# Interface mutations in a minibinder against YunG

Target, the bacterial protein YunG: MIDVNILEQIFKNCWSIDSSSKWTKENPANGQCGVTSLVLHDLYGGDIVKTWTNDGWHFYLYINGDRIDLTKSQFREPIDYRDNPSSREEAFLDTNMEQYRYLKGSVLTKIVNFFS

Starting binder, 94 residues: QSSSEEEEEIRELREFLEINNFFLRLVFKLLMKVVKFLRSGGSSSEDVRKALKYKRKLFKLLLELYEISYELEEELRRAEKKRRRRRRRRRRRR

Two binder helices face the target. On helix 1, R25 hydrogen-bonds to the backbone of target H41 and D42, while F28, M32 and V35 cover target L43, Y44, I111 and F115. On helix 2, K55 and F59 meet the target's C-terminal end, Y66 and Y70 lie against target R101, and R83 and R84 form salt bridges with target E89.

All structures and changes in binding described here are computed, and none is measured. Each mutant is compared with its parent, the best design up to that point. Residues belong to the binder unless marked as the target's.

## The middle of helix 1 and the length of helix 2

F28L ranks better and becomes the parent. Leucine keeps the contact with target I111 but gives up target L43 and Y44. Elsewhere, L31 reaches target V112 and S69 hydrogen-bonds to target K104, so the smaller hydrophobic side chain may let both helices settle more favorably.

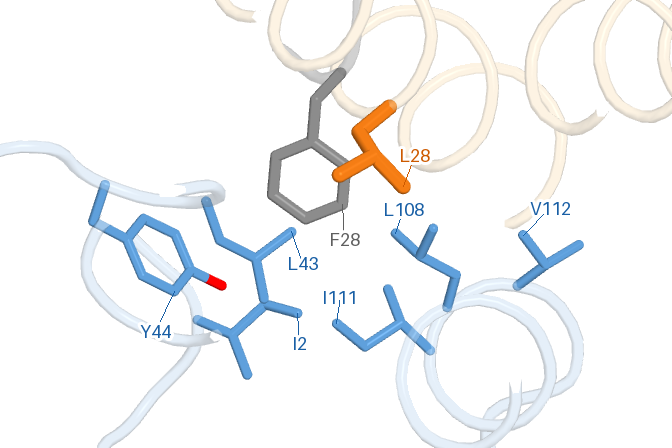
F28L near target L43, Y44 and I111, with the old side chain gray, the new one orange and target residues blue. These views use one predicted model apiece and draw its polar contacts as dashes; the text follows the consensus of the predictions, so the two can differ.

L28K with E80G gives a large predicted loss, and the binder cannot be placed reliably. In the parent, L28 touches target I111 and E80 sits near the like charge of target E89. Putting lysine in a hydrophobic site is the likelier cost, although neither mutation is tested alone.

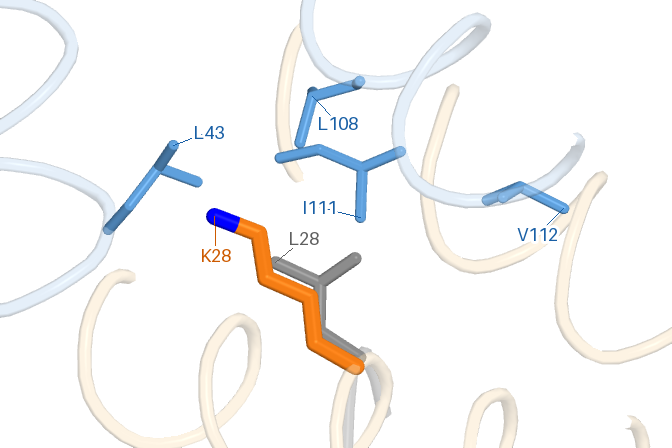
L28K laid onto the parent's pose, near target L43, L108 and I111.

R25P with R83A ranks far worse, with no dependable binding geometry. Proline cannot reproduce the hydrogen bonds from R25 to the backbone of target H41, D42 and L43, and may distort the helix. Alanine also removes the salt bridge to target E89.

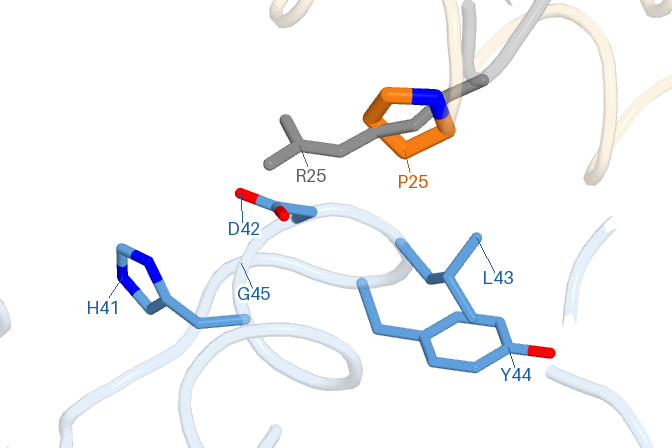
R25P beside target H41, D42 and L43.

E75Q leaves predicted binding about the same and is not kept. Neither side chain makes a lasting contact with the target, and L31 loses target V112 at no evident cost.

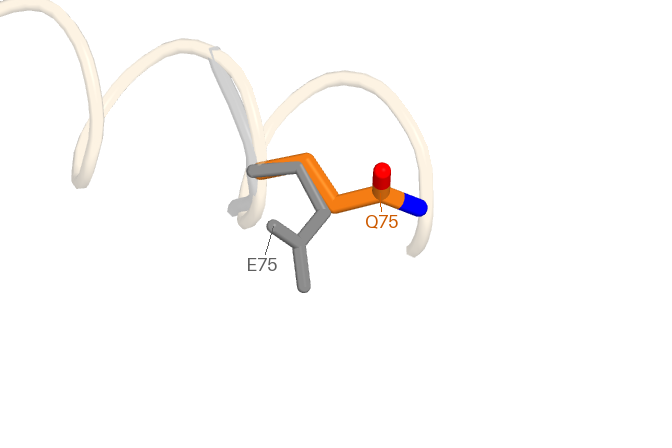
E75Q, with no target residue near enough to draw.

With F59G and R77M, predicted affinity falls. Glycine only grazes target V112, which the ring had covered, and M77 keeps target M97 but loses target F92. The binder shifts, and Y66 and E67 lose their polar links to target R101. Lost hydrophobic bulk at 59 is a plausible cause.

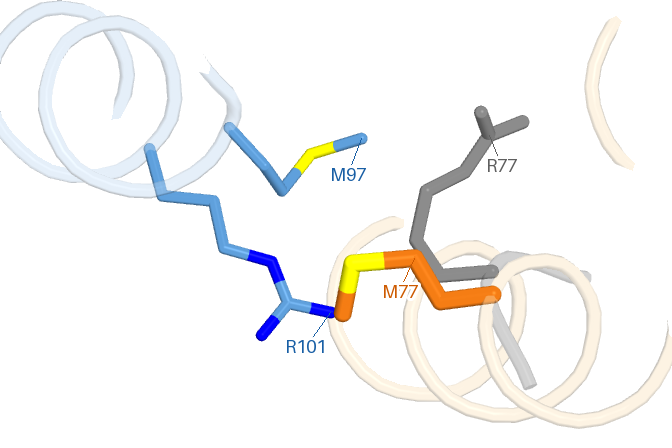
R77M near target M97 and R101, with the parent laid onto the new pose.

F22Q with Y66R comes out ahead in the prediction, and both are carried forward. Position 22 has no persistent contact before or after. Y66 lay along target K104, G105 and L108 and bonded to the backbone of target R101, whereas arginine rests against target L108 and V112, presumably through its aliphatic stem. The binder shifts, and N21 gains hydrogen bonds to target D42 and K104. This new seating may explain the gain, which cannot be assigned to either mutation alone.

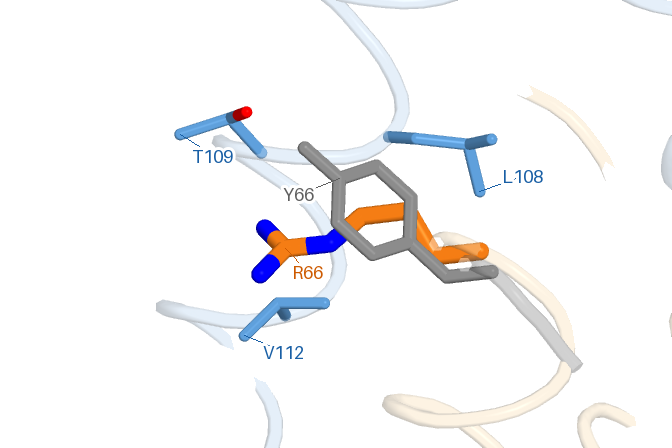
Y66R near target L108, T109 and V112, with the parent laid onto the new pose.

## The target's C-terminus and its H41–G45 segment

K55I makes predicted binding far weaker. Lysine donates a hydrogen bond to the backbone of target F115, which the isoleucine side chain cannot do. The binder adopts a different pose, with I55 against target L108, suggesting that lysine helps set the alignment.

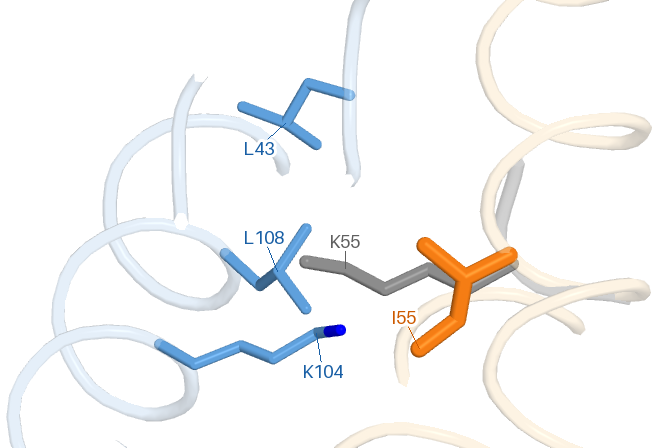
K55I near target L43, K104 and L108, with the parent laid onto the new pose.

M32L with K55W ranks far worse, and its placement is uncertain. The mutations replace both the methionine that spans target M1, I2 and F115 and the lysine bonded to the target backbone. The result fits a need for K55, though M32L may contribute.

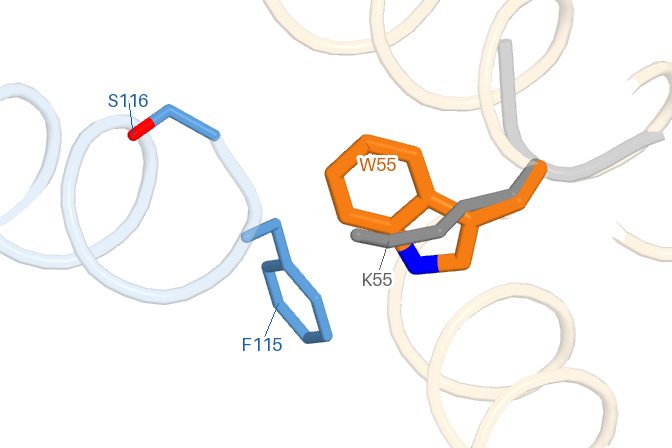
K55W laid onto the parent's pose, beside target F115 and S116.

R25L with R77D comes out far behind in the prediction, yielding no trustworthy complex. Aspartate might be expected to suit target R101 better than R77 does. Leucine, however, cannot supply the hydrogen bonds from R25 to the backbone of target H41 and D42, which may matter more.

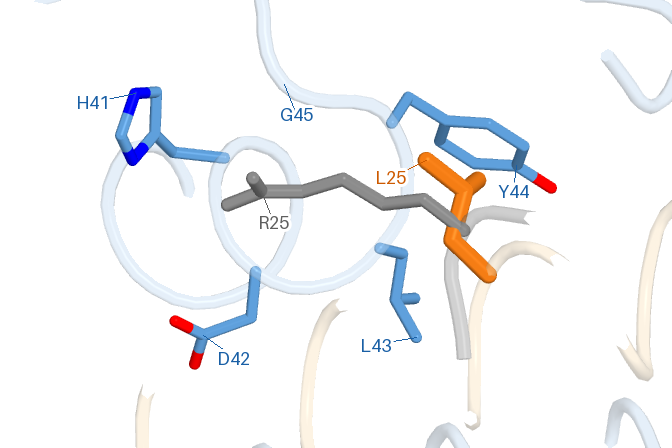
R25L beside target H41, D42 and Y44.

For R25H with S69R, predicted affinity falls sharply, and no clear pose emerges. Histidine probably lacks the reach of R25 toward the target backbone. Arginine at 69 also puts a bulky positive group where serine hydrogen-bonded to target K104.

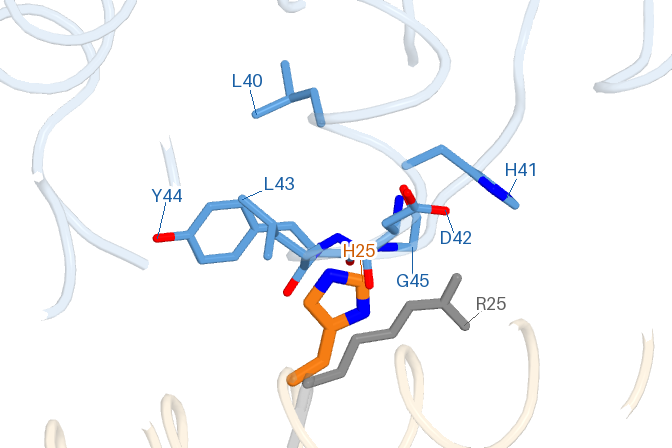
R25H laid onto the parent's pose, near target H41, D42 and L43.

F59E with R84I brings a large predicted loss. F59 covers target V112, F115 and S116, but glutamate retains only the first. R84 merely brushes target E98 and isoleucine has no stable contact, so a charge on the hydrophobic patch at 59 is the likelier cause.

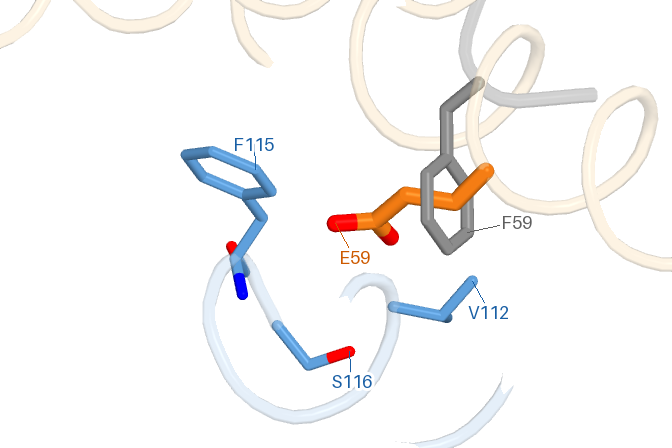
F59E beside target V112, F115 and S116.

## Along the target helix from M97 to F115

R77M with R85K ranks level with the parent and is not kept. Methionine contacts target F92 and M97 and removes a positive charge near target R101, while position 85 stays off the interface. The binder shifts, gaining a salt bridge from R14 to target E89 but losing the bond from N21 to target K104. These changes may cancel.

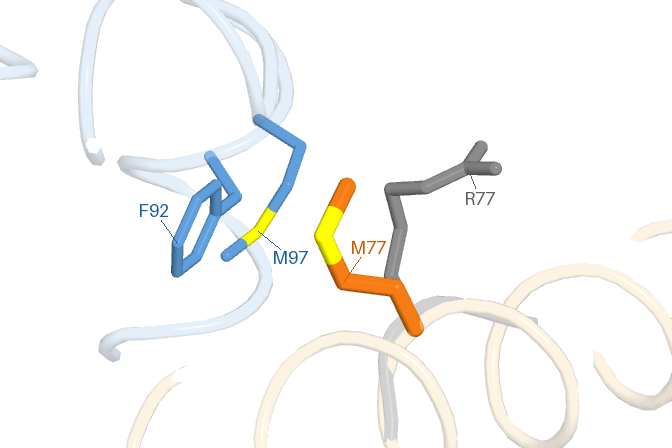
R77M near target F92 and M97, with the parent laid onto the new pose.

F59L with R66K makes little difference to predicted affinity, and the parent stays. Leucine still covers target V112 and F115, and lysine keeps target L108 while trading target V112 for target G105. Both appear to preserve enough of the original chemistry.

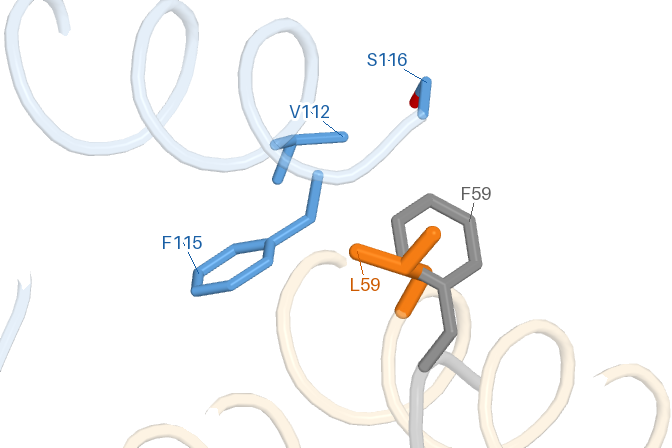
F59L beside target V112, F115 and S116.

L31F with M32L ranks about the same and is set aside. In a shifted pose, position 31 moves from target F115 to target V112, while L32 keeps target F115 but loses target M1 and I2. New contacts from Y70 to target Y100 and the backbone of target R101 may compensate.

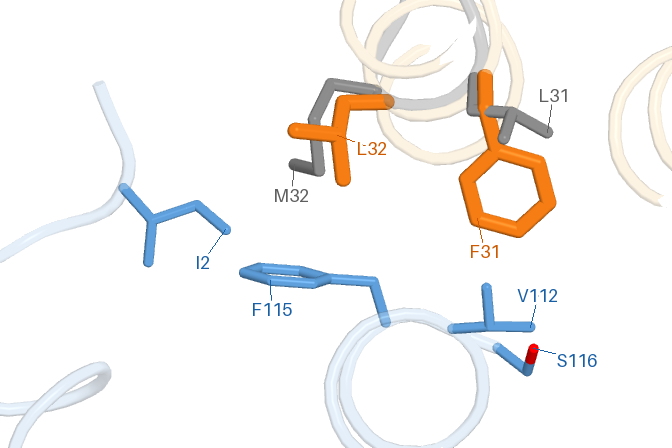
L31F and M32L near target I2, V112 and F115, with the parent laid onto the new pose.

Predicted binding is far weaker for L31M with K55E. The binder sits differently, with M31 against target V112 and E55 against target K104 and L108. Both positions have left target F115. Glutamate cannot donate lysine's hydrogen bond, consistent with the other losses at 55.

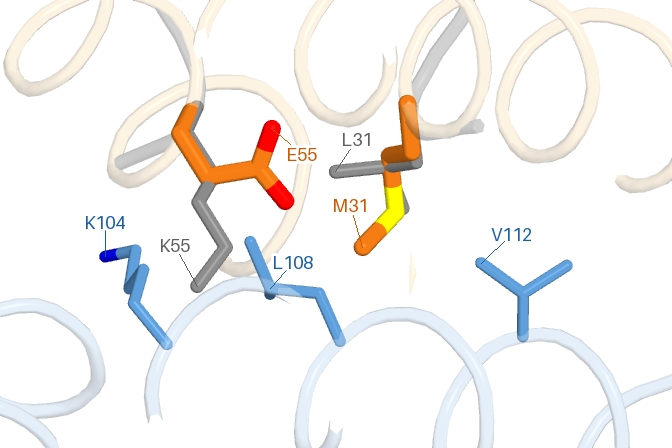
L31M and K55E near target K104, L108 and V112, with the parent laid onto the new pose.

E74G with R77M gives a predicted gain and becomes the parent. Glycine gives up a salt bridge with target R101, but methionine removes a like charge near that residue and lies against target M97 and E98. L24 also reaches target L108. Reduced repulsion and added packing may help, yet R77M brought no gain in its earlier pairings, so the credit stays with the pair.

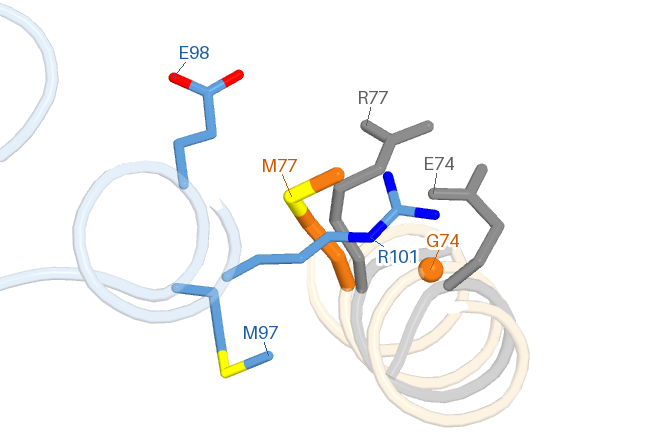
E74G and R77M near target M97, E98 and R101.

L31F alone ranks far worse than this parent. The ring touches target F115, as leucine did, but M32 loses target M1, F59 loses target F115 and L63 loses target V112, while other contacts form. It may crowd its neighbors. Its neutral result alongside M32L, in the previous parent, suggests that the cost depends on context.

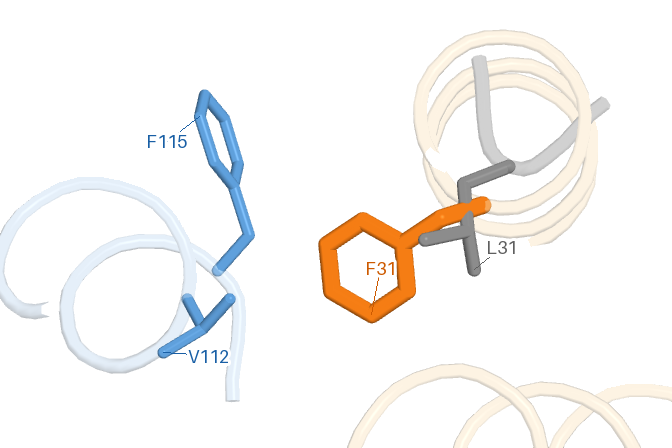
L31F beside target V112 and F115.

E73K lowers predicted affinity. Both side chains lie against target Y100, R101 and K104, but the salt bridge to target K104 becomes a close pairing of positive charges, which probably accounts for the loss.

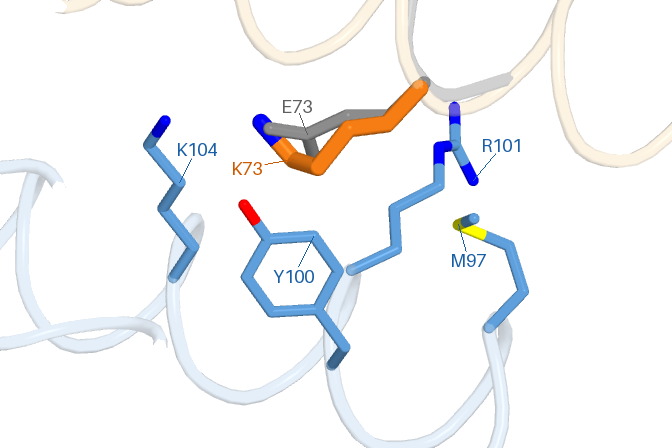
E73K among target Y100, R101 and K104.

Y70M with E80Q leaves the ranking essentially unchanged and is not kept. Position 70 retains its backbone hydrogen bond to target R101 while its side chain moves to target K104 and G105, so the ring seems dispensable. Position 80 only skims target M97 in either form.

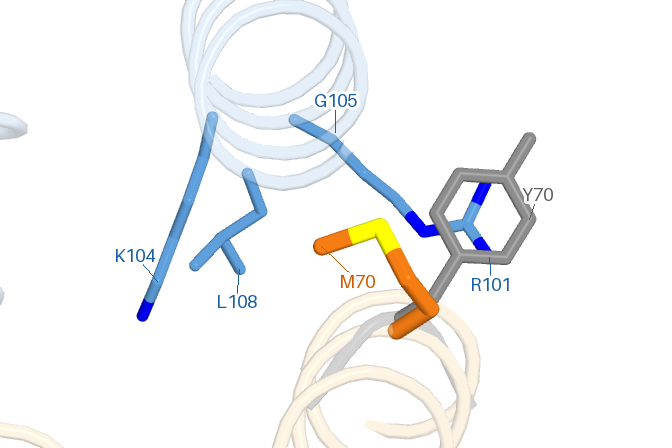
Y70M near target R101, K104 and G105.

## The whole interface

The best design carries F22Q, F28L, Y66R, E74G and R77M. It ranks far better than the starting binder, and its interface is predicted with confidence.

Final sequence: QSSSEEEEEIRELREFLEINNQFLRLVLKLLMKVVKFLRSGGSSSEDVRKALKYKRKLFKLLLELREISYELEGELMRAEKKRRRRRRRRRRRR

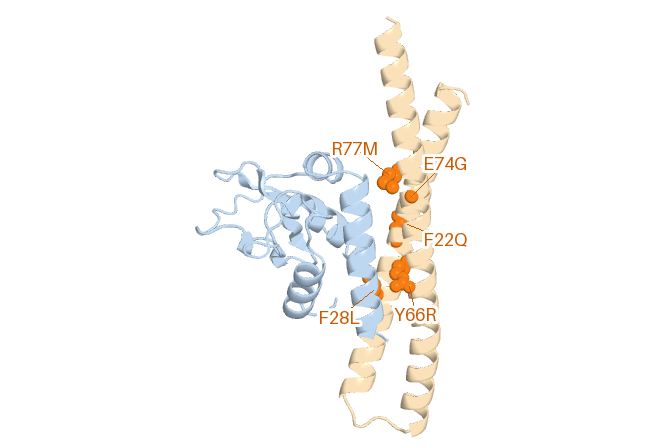
The final complex, with the target pale blue, the binder pale orange and side chains that differ from the start as orange spheres.

The predictions favor a hydrophobic center over target L43, Y44, L108, V112 and F115. Leucine suits binder positions 28 and 31, and position 59 favors phenylalanine, with leucine tolerated alongside K66. Long, positively charged hydrogen-bond donors flank this center: R25 for the backbone of target H41 and D42, and K55 for that of target F115. Every mutant replacing either ranks far worse, although only K55 is changed alone.

Around target K104, the predictions favor polar or acidic partners, namely N21, S69 and E73. They also favor arginine at 66, introduced with Q22, and methionine at 77 when paired with G74. They argue against lysine at 73 and against phenylalanine at 31 beside M32. Less directly, the paired mutations advise against lysine at 28 and against glycine or glutamate at 59.